# Substitutions in a minibinder against a Bastillevirinae flavodoxin

Target, flavodoxin from Bastillevirinae: MTSKKKATMFVYSRKGNTAGILEPLDESYFEYIFQVDKNTIPAEVELAFNDSDVIFIGVPTYFPTYQNEPSYPAYLEVFEYVIKHLEGKTIVVFGSGRSEYALFCGAVDYLGDYLSVKNKVYKFKFEGFPKTSEQNYFKWMVEELLYAE

Starting minibinder: MRRRKPMTEEIRERLRELFEEIAEGVPEEIAEAFEEALEEKDPVQIVIALQEYEMLNEDAYEIVDEMFEILKGLR

This is the structural model for those sequences.
Amino acid sequence: MTSKKKATMFVYSRKGNTAGILEPLDESYFEYIFQVDKNTIPAEVELAFNDSDVIFIGVPTYFPTYQNEPSYPAYLEVFEYVIKHLEGKTIVVFGSGRSEYALFCGAVDYLGDYLSVKNKVYKFKFEGFPKTSEQNYFKWMVEELLYAE
Amino acid sequence: MRRRKPMTEEIRERLRELFEEIAEGVPEEIAEAFEEALEEKDPVQIVIALQEYEMLNEDAYEIVDEMFEILKGLR
Repeated sequence: MTSKKKATMFVYSRKGNTAGILEPLDESYFEYIFQVDKNTIPAEVELAFNDSDVIFIGVPTYFPTYQNEPSYPAYLEVFEYVIKHLEGKTIVVFGSGRSEYALFCGAVDYLGDYLSVKNKVYKFKFEGFPKTSEQNYFKWMVEELLYAE
Repeated sequence: MRRRKPMTEEIRERLRELFEEIAEGVPEEIAEAFEEALEEKDPVQIVIALQEYEMLNEDAYEIVDEMFEILKGLR
């Protein structure tokens, strides 16, 4: 018998590219869904993360011209503490980027590398709006992580 | 119930053979990730490596799709 693992989907996507990977997904995969905006409350996210075995974190990459760190949108900084204190979880960090910038999907790399110290981390990167094949790979991955033993 | 069929050595060898058909030009980082994922028997990491390669080389899509179908058959 395989029981479904509890999951949170936490996604920021102003242009729709990062969120586009989610289009074929059934909302019932996730016990908690945060389409992050100005009304999203950090304490509620923390409770959802604590209740989840698998956490999906969608972050777009906005490239500055320098190499070191991609810029997060300013209000995602409010959630930085909650996200960076995760441990003992399976985490998928995913997001859209642009290949002509020096750090392709740098936000995914930055956050994923940070989290990998205390969590099992998968990084899922794509360029622009995701292709159908990428949506299918992502959906398969979601199902594998939530239902497979 | 979603019991996955085991990733046998035969299946891993088939995946390795298919990957070798597209391996020319594959960045070393992707090839290393693919081999590590095979050794760990982690189908999610295998799919991620294949997706990253397909993003760099769309001509590989038929072989990548074949490998993906093998992985889907394990479910």

All structures were computed, as was every verdict on whether a change strengthened, weakened or maintained binding; nothing was measured.

## Met1 to Tyr, Val47 to Met, Arg75 to Ser

The first variant gave the binder tyrosine in place of Met1, methionine in place of Val47 and serine in place of Arg75. Met1 had only brushed the target's N-terminus. Val47, in the binder's third helix, had rested on the target's Tyr137 and Trp140, while Arg75 had contacted Trp140 and formed salt bridges with Glu143 and Glu144.

Predicted affinity increased, and this variant, with all three substitutions, became the incumbent. Tyr1 lay against the target's Ser3, Lys5, Tyr147 and Glu149, Met47 additionally reached Phe124 and Met141, and Ser75 hydrogen-bonded to Glu144. The longer, flexible methionine may have filled a hydrophobic patch more completely, although no substitution was tested alone.

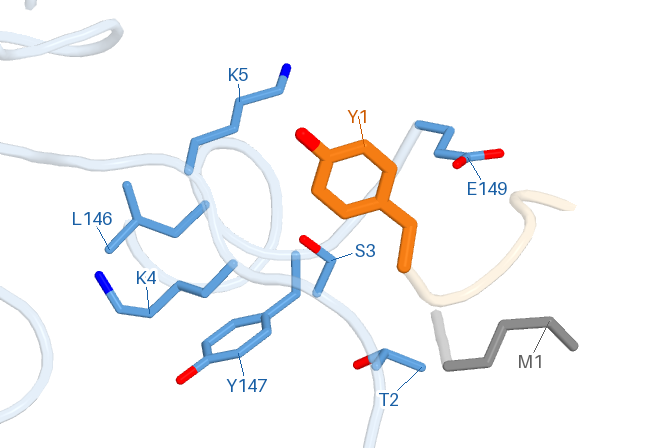
Tyrosine in place of Met1 near target Ser3, Lys5 and Tyr147, with the old binder overlaid on the new pose (old side chain gray, new orange, target residues blue). These views use one predicted model apiece and draw its polar contacts as dashes; the description keeps to bonds found in a majority of the models.

## Tyr1 to Met, Val44 to Ile, Gln45 to Glu

Next came methionine in place of Tyr1, isoleucine in place of Val44 and glutamate in place of Gln45. Tyr1 had contacted both ends of the target chain. Val44 had nestled among the target's Tyr122, Trp140, Met141 and Glu144, and Gln45 had touched Tyr122 and hydrogen-bonded to the Val121 backbone.

The combination was predicted to be neutral, so the incumbent stayed. Met1 spread across both target termini and Ile44 reached Leu145, but Glu45, lacking an amide donor, lost the backbone bond. Gains and losses may have cancelled.

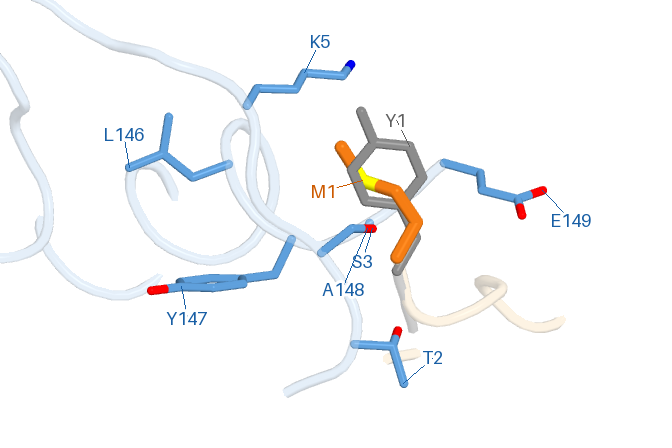
Methionine in place of Tyr1, with target Ser3, Lys5 and Tyr147.

## Met47 to Lys, Glu52 to Asp, Leu71 to Phe

This variant carried lysine in place of Met47, aspartate in place of Glu52 and phenylalanine in place of Leu71. Met47 had occupied the target's hydrophobic patch, Glu52 had grazed its Lys123 and Lys125, and Leu71 had leaned on its Trp140.

Predicted affinity fell sharply, and no reliable complex emerged. Burying lysine's charge among nonpolar side chains was a plausible cause, though the other substitutions could have contributed.

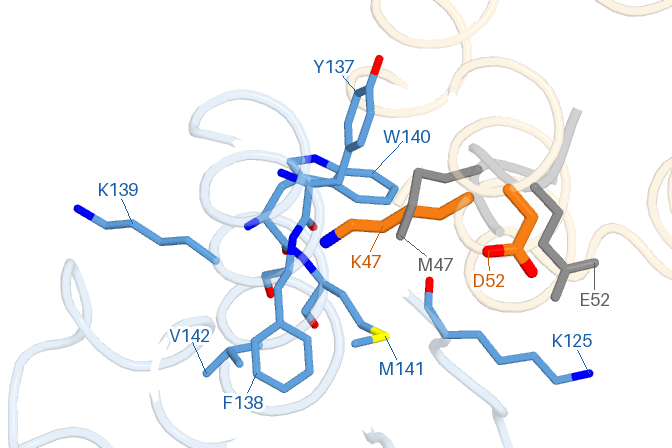
Lysine in place of Met47 and aspartate in place of Glu52, overlaid on the earlier pose near target Lys125, Tyr137 and Trp140.

## Gln45 to Phe, Met55 to Asp, Phe68 to Leu

The binder received phenylalanine in place of Gln45, aspartate in place of Met55 and leucine in place of Phe68. Gln45 had met the target's Val121 and Tyr122, Met55 its Phe104, Lys125 and Phe126, and Phe68, from the fourth helix, its Tyr137 and Trp140.

The set was predicted to be strongly deleterious. Phe45 lay on Lys120 and Tyr122, while Leu68 lost Trp140. Asp55 paired with Lys131 but sat near the like-charged Glu134. One salt bridge was probably poor compensation for repulsion and lost aromatic packing.

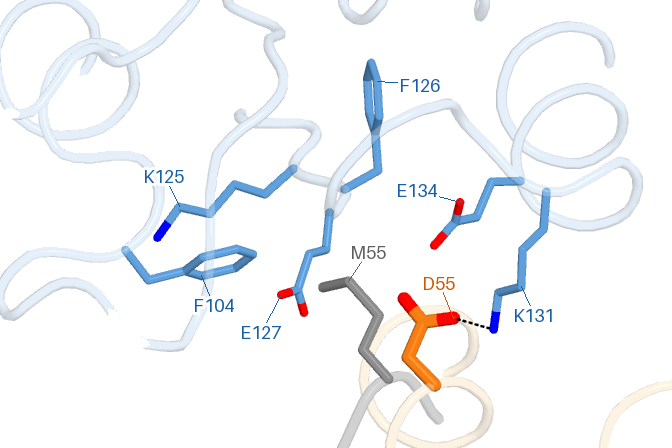
Aspartate in place of Met55, with target Phe104, Phe126, Lys131 and Glu134.

## Ile48 to Val, Glu54 to Val, Phe68 to Met

Valine went in place of Ile48, valine in place of Glu54 and methionine in place of Phe68. These had respectively touched the target's Tyr122, hydrogen-bonded to its Tyr137, and covered its Tyr137 and Trp140.

Predicted affinity decreased. Val48 touched Lys123 instead, Val54 found no lasting partner, and Met68 retained both aromatic neighbors. The missing hydrogen bond may have mattered, as may the loss of a flat ring at 68.

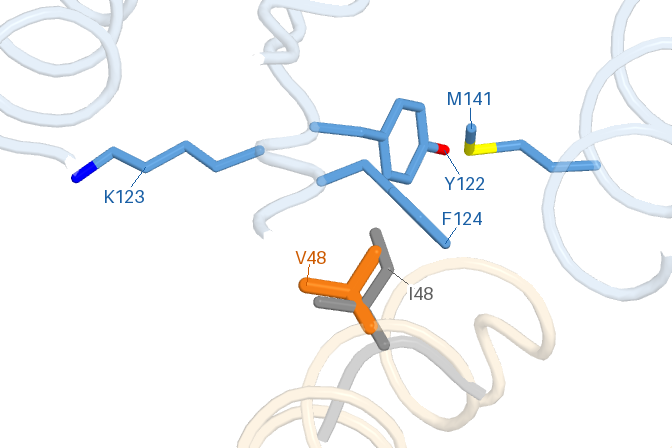
Valine in place of Ile48, with target Tyr122 and Lys123.

## Met47 to Lys, Gln51 to Lys, Leu71 to Ala

Here the substitutions were lysine in place of Met47, lysine in place of Gln51 and alanine in place of Leu71. Met47 and Gln51 had shared the target's Phe124 and Tyr137, with Gln51 also bonding to the Lys125 backbone. Leu71 had contacted Trp140.

A large decrease in affinity was predicted, without a trustworthy pose. Both Lys47 variants had now behaved alike, suggesting that the patch rejects charge, although both also altered Leu71.

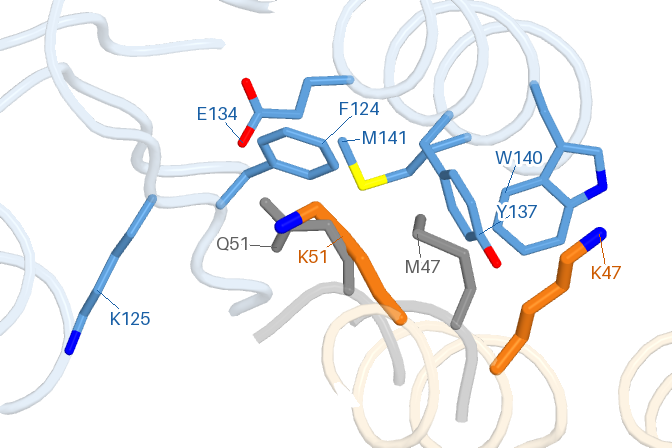
Lysines in place of Gln51 and Met47, with target Phe124, Tyr137 and Trp140.

## Tyr1 to Phe, Arg3 to Glu, Ile48 to Gly

This variant had phenylalanine in place of Tyr1, glutamate in place of Arg3 and glycine in place of Ile48. Tyr1 had lain across the target's termini and Ile48 against its Tyr122; Arg3 had no regular partner.

Predicted affinity was essentially unchanged, and the incumbent remained. Phe1 kept tyrosine's contacts and added the target's Lys4, while Glu3 and Gly48 made no persistent contact. The tyrosine hydroxyl and the side chain at 48 appeared dispensable here, even though the binder's Met47 also slipped off Phe124 and Met141.

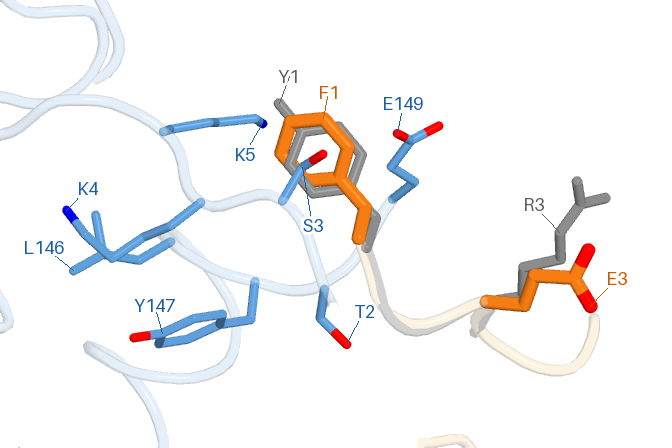
Phenylalanine in place of Tyr1 and glutamate in place of Arg3, near target Ser3, Lys5 and Tyr147.

## Tyr1 to Gly, Arg3 to Tyr, Gln51 to Asn

Glycine was tried in place of Tyr1, with tyrosine in place of Arg3 and asparagine in place of Gln51. Tyr1 had covered the target's termini, Arg3 had been free, and Gln51 had engaged the target's Phe124, Lys125 and Tyr137.

These changes were predicted to be neutral and were not kept. Gly1 made a backbone hydrogen bond with Ser3, Tyr3 skimmed Glu149, and Asn51 retained only Tyr137. Apparently position 1 did not require a large side chain.

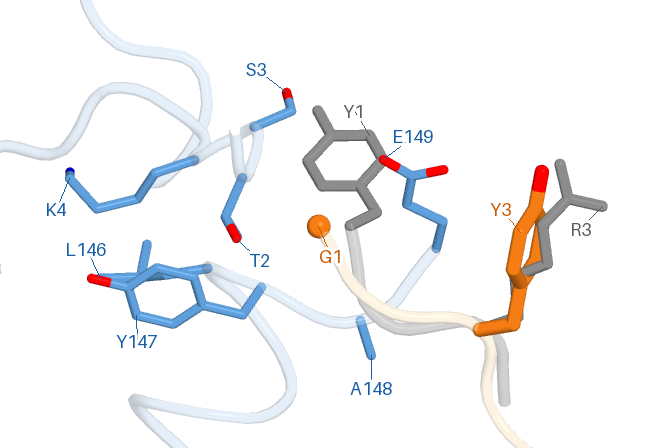
Glycine in place of Tyr1 and tyrosine in place of Arg3, near target Ser3 and Glu149.

## Arg4 to Lys, Ile48 to Asn, Gln51 to Arg

The binder took lysine in place of Arg4, asparagine in place of Ile48 and arginine in place of Gln51. Arg4 had formed a salt bridge with the target's Glu144, Ile48 had touched its Tyr122, and Gln51 its Phe124, Lys125 and Tyr137.

Predicted affinity dropped steeply. Asn48 bonded to the Lys123 backbone, and Arg51 kept glutamine's contacts while adding a salt bridge to Glu134. However, Lys4 lost Glu144, and the binder's Arg2 lost its backbone bonds to the target's Tyr147 and Glu149. Loosening this N-terminal anchor may have outweighed the gains.

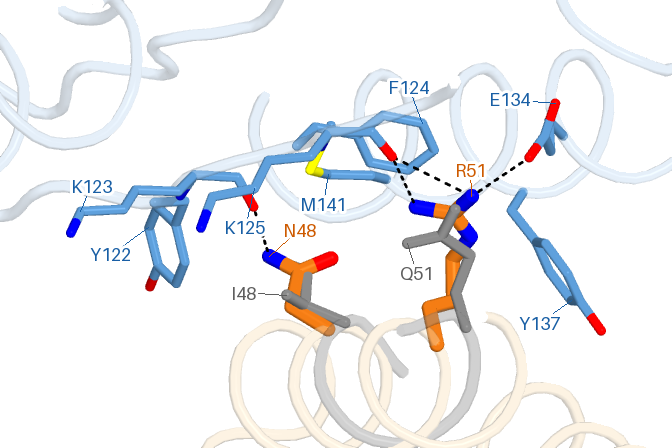
Arginine in place of Gln51 and asparagine in place of Ile48, with target Lys123, Lys125 and Glu134.

## Glu54 to Ile, Leu71 to Met, Lys72 to Asp

Isoleucine in place of Glu54 accompanied methionine in place of Leu71 and aspartate in place of Lys72. Glu54 had hydrogen-bonded to the target's Tyr137, and the other two had rested on its Trp140.

The variant was predicted to be highly deleterious. Ile54 still touched Tyr137, Met71 stayed on Trp140, and Asp72 hydrogen-bonded to that tryptophan. Aspartate lacks lysine's long aliphatic stem and perhaps covered the ring poorly. The binder's Arg2 also lost a backbone bond, but the contacts did not clearly explain so large an effect.

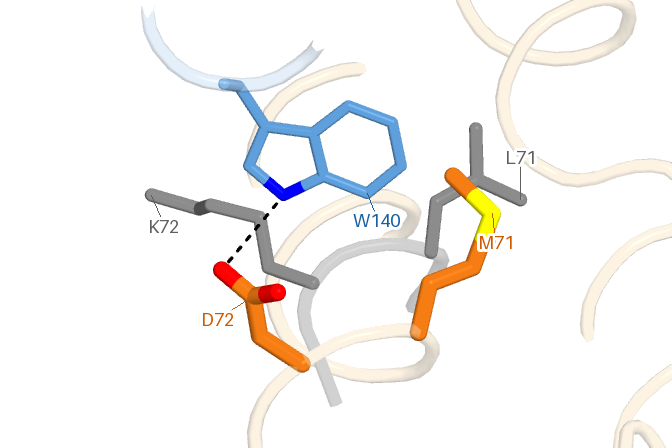
Aspartate in place of Lys72 and methionine in place of Leu71, beside target Trp140.

## Glu40 to Gln, Asp42 to Gly, Glu52 to Gln

Three acids were exchanged: glutamine in place of Glu40, glycine in place of Asp42 and glutamine in place of Glu52. Glu40 and Asp42 had formed salt bridges with the target's Lys120, and Asp42, in the loop before the third helix, had also hydrogen-bonded to Tyr122. Glu52 had been peripheral.

Predicted affinity decreased greatly. None of the replacements held a contact, and the binder's Arg2 lost its backbone bonds. Leaving Lys120 without either acidic partner was a likely cost.

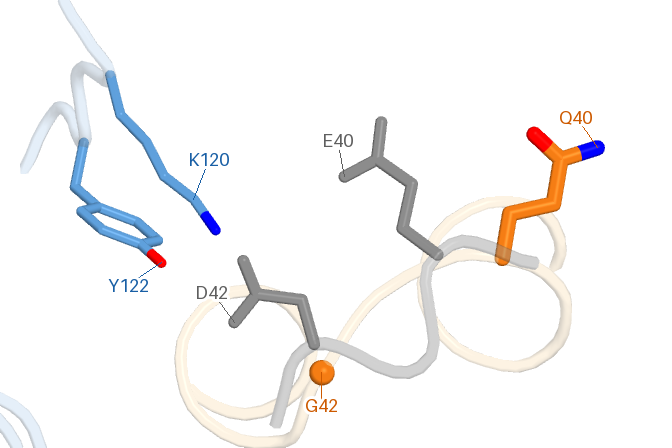
Glycine in place of Asp42 and glutamine in place of Glu40, with target Lys120 and Tyr122.

## Tyr1 to Gln, Met47 to Val, Phe68 to Tyr

This variant combined glutamine in place of Tyr1, valine in place of Met47 and tyrosine in place of Phe68. Tyr1 had spanned the target's termini. Met47 and Phe68 had shared its Tyr137 and Trp140, with Met47 extending to Phe124 and Met141.

The result was predicted to be deleterious. Gln1 bonded to Ser3 but left the target's C-terminus, and Tyr68 added a bond to the Asn136 backbone. Val47 fell short of Phe124 and Met141, while the binder's Leu71 lost Trp140, suggesting a less well filled core.

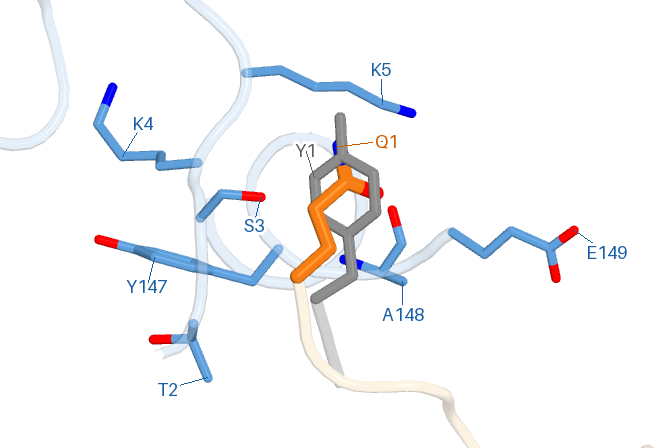
Glutamine in place of Tyr1, with target Ser3 and Lys5.

## Tyr1 to Met, Pro43 to Arg, Met47 to Ala

Methionine was put in place of Tyr1, arginine in place of Pro43 and alanine in place of Met47. Tyr1 had touched the target's termini, Pro43 its Trp140, and Met47 the whole hydrophobic patch.

Predicted affinity declined. Met1 kept only Glu149, Arg43 hardly reached the target, and Ala47 retained just Trp140. The binder's Val44 also lost that tryptophan, so thinner packing around it was a reasonable explanation.

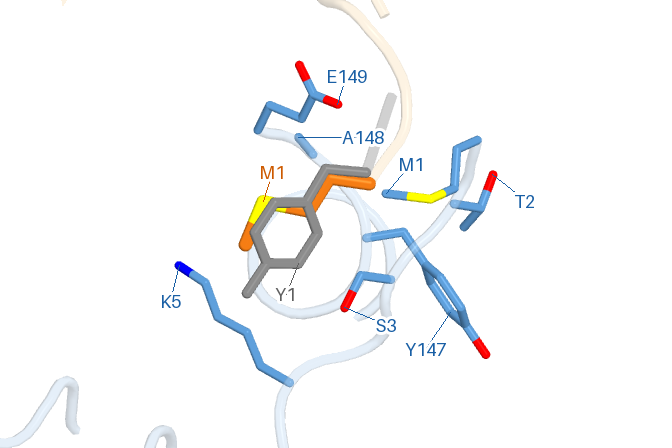
Methionine in place of Tyr1, with target Ser3, Tyr147 and Glu149.

## Arg4 to Glu, Met55 to Glu, Phe68 to Lys

The substitutions were glutamate in place of Arg4, glutamate in place of Met55 and lysine in place of Phe68. Arg4 had paired with the target's Glu144, Met55 had lain on its Phe104, Lys125 and Phe126, and Phe68 on its Tyr137 and Trp140.

A strongly deleterious effect was predicted. Lys68 kept both aromatic contacts, but Glu4 approached the like-charged Glu149. Glu55 bonded to Lys131 and Ser133 while crowding Glu134. As with Asp55, repulsion and lost nonpolar packing probably outweighed the new bonds.

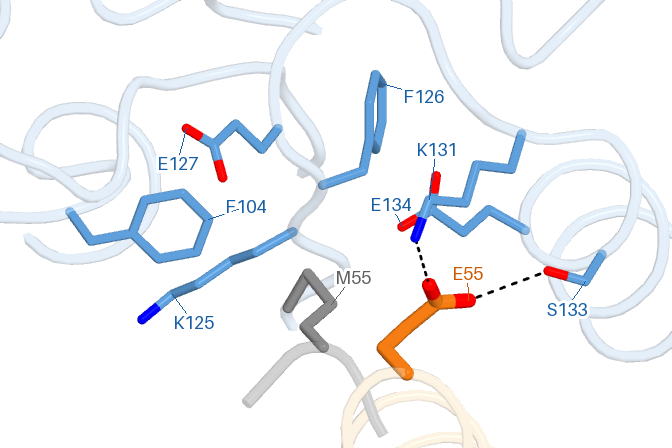
Glutamate in place of Met55, with target Lys131, Ser133 and Glu134.

## Asp42 to Phe, Gln51 to Tyr, Glu54 to Tyr

Three aromatics entered: phenylalanine in place of Asp42, tyrosine in place of Gln51 and tyrosine in place of Glu54. The originals had hydrogen-bonded to the target's Tyr122, Lys125 backbone and Tyr137, respectively, and Asp42 had also paired with Lys120.

Predicted affinity plunged, with no dependable pose to inspect. Bulky rings may have crowded sites better suited to smaller polar groups.

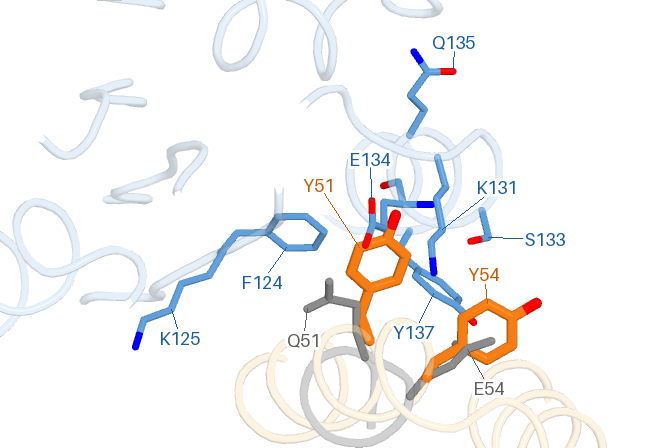
Tyrosines in place of Gln51 and Glu54, overlaid on the earlier pose near target Phe124, Glu134 and Tyr137.

## Tyr1 to Met, Val44 to Ile, Gln51 to Asn

The binder received methionine in place of Tyr1, isoleucine in place of Val44 and asparagine in place of Gln51. Tyr1 had contacted the target's termini, Val44 its Tyr122, Trp140, Met141 and Glu144, and Gln51 its Phe124, Lys125 and Tyr137.

The combination was predicted to be beneficial and became the incumbent. Met1 lay on Lys5 and Tyr147 through Glu149, and Ile44 added Leu145. Asn51 preserved both the Lys125 backbone bond and the Tyr137 contact. Each substitution had appeared in a neutral variant, so the gain may have depended on combining them. The binder's Glu40 lost its salt bridge, suggesting it was not essential.

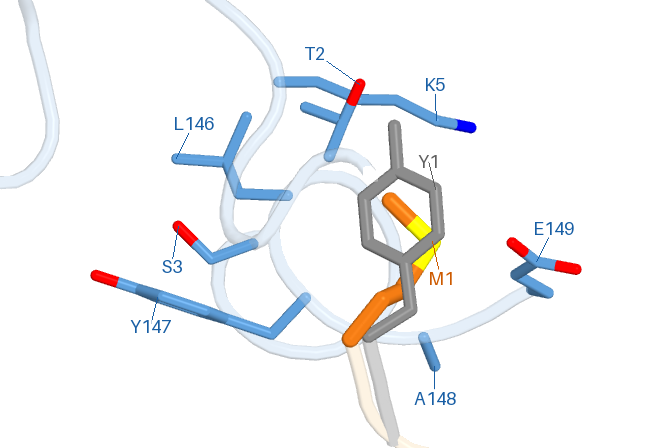
Methionine in place of Tyr1, with target Lys5, Tyr147, Ala148 and Glu149.

## Arg4 to Tyr, Asp42 to His, Phe68 to Leu

The new incumbent was given tyrosine in place of Arg4, histidine in place of Asp42 and leucine in place of Phe68. Arg4 and Asp42 had paired with the target's Glu144 and Lys120, and Phe68 had covered its Tyr137 and Trp140.

Predicted affinity was far lower, and the binder could not be placed with confidence. Removing two salt bridges along with an aromatic ring was probably too costly.

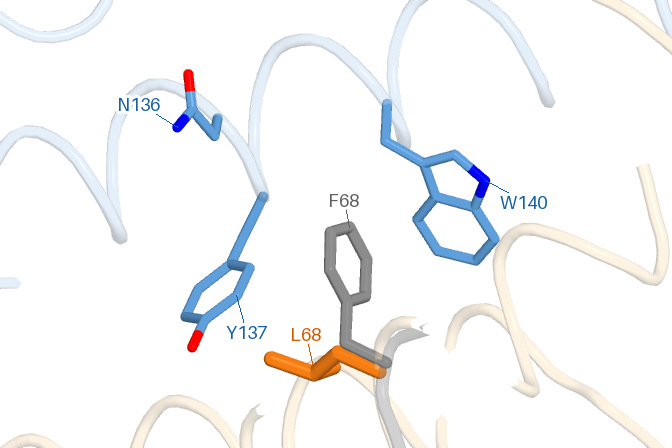
Leucine in place of Phe68, overlaid on the earlier pose near target Tyr137 and Trp140.

## Met47 to Val, Tyr61 to Ala, Ser75 to Asn

This variant had valine in place of Met47, alanine in place of Tyr61 and asparagine in place of Ser75. Met47 had filled the target's hydrophobic patch, Tyr61 had no stable target partner, and Ser75 had hydrogen-bonded to the target's Glu144.

The changes were predicted to be deleterious. Ala61 remained unengaged and Asn75 lost the hydrogen bond. Val47 again missed Phe124 and Met141, and the binder's Leu71 again left Trp140, supporting the inference that valine suited this site less well than methionine.

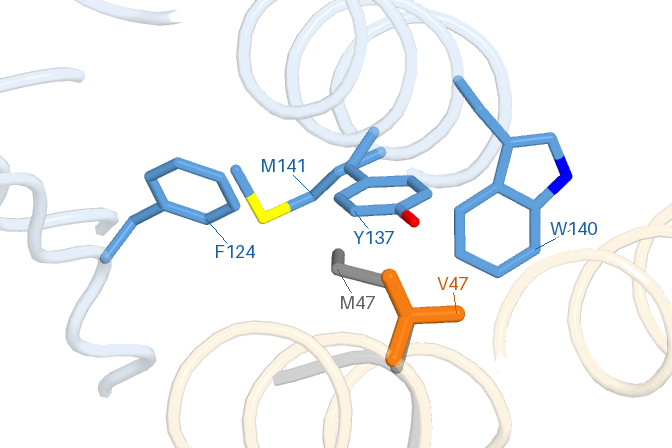
Valine in place of Met47, with target Phe124, Tyr137, Trp140 and Met141.

## Arg2 to Thr, Glu40 to Pro, Asp42 to Thr

Threonine went in place of Arg2, proline in place of Glu40 and threonine in place of Asp42. Arg2 had paired with the target's Glu144 and made backbone bonds to its Tyr147 and Glu149. Glu40 had only grazed Lys120, whereas Asp42 had engaged Lys120 and Tyr122.

Predicted affinity decreased severely, leaving no credible pose. Threonine could replace neither salt bridge, and proline may have distorted the binder's second helix.

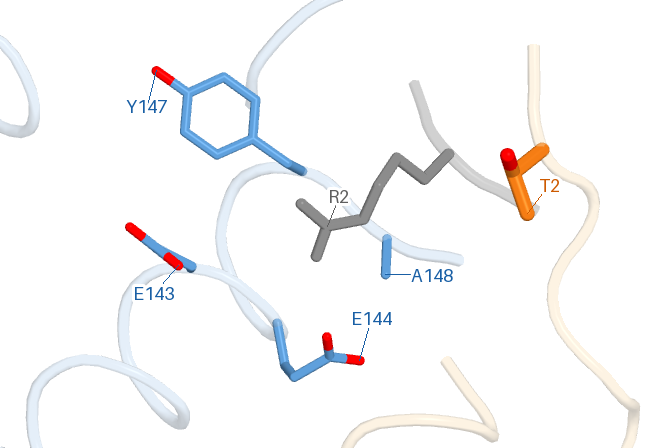
Threonine in place of Arg2, overlaid on the earlier pose near target Glu144 and Tyr147.

## What the predictions favor

The best design differed from the start by Ile44, Met47, Asn51 and Ser75. Its interface was modelled with confidence, and its predicted affinity was much higher.

Final minibinder: MRRRKPMTEEIRERLRELFEEIAEGVPEEIAEAFEEALEEKDPIQIMIALNEYEMLNEDAYEIVDEMFEILKGLS

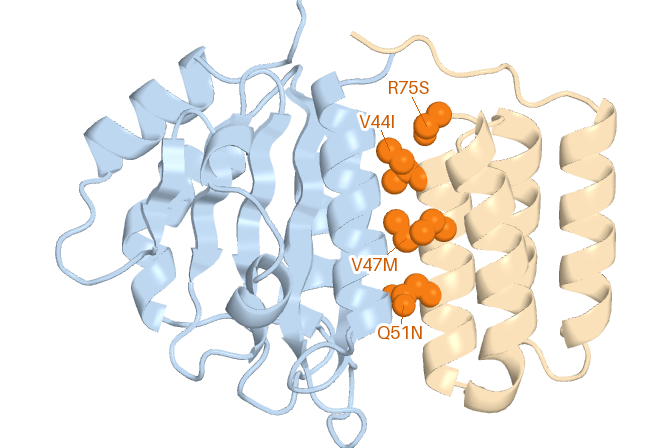
The final complex, with the target pale blue, the binder pale orange and side chains differing from the start as orange spheres.

Although substitutions were always tested in groups, the predictions favored broad nonpolar coverage of the target's Tyr122, Phe124, Tyr137, Trp140, Met141 and Leu145. The binder supplied this with a branched aliphatic residue at 44, a long uncharged one at 47 and phenylalanine at 68, while Pro43, Leu71 and Lys72 surrounded Trp140. Methionine at 55 suited the target's Phe104 and Phe126.

Around that core, the predictions favored arginines at binder positions 2 and 4 facing the target's Glu144, with position 2 also bonding to its C-terminal backbone. They favored aspartate at 42 for the target's Lys120 and Tyr122, an amide at 51 for its Lys125 backbone, and glutamate at 54 for its Tyr137. Binder positions 1, 3 and 48 appeared more tolerant.

The changes to avoid, on these predictions, were lysine or a short side chain at 47, acids at 4, 55 or 72, bulky or positive residues at 51, and removal of Asp42 or Phe68. New salt bridges did not rescue variants that gave up established packing or anchors.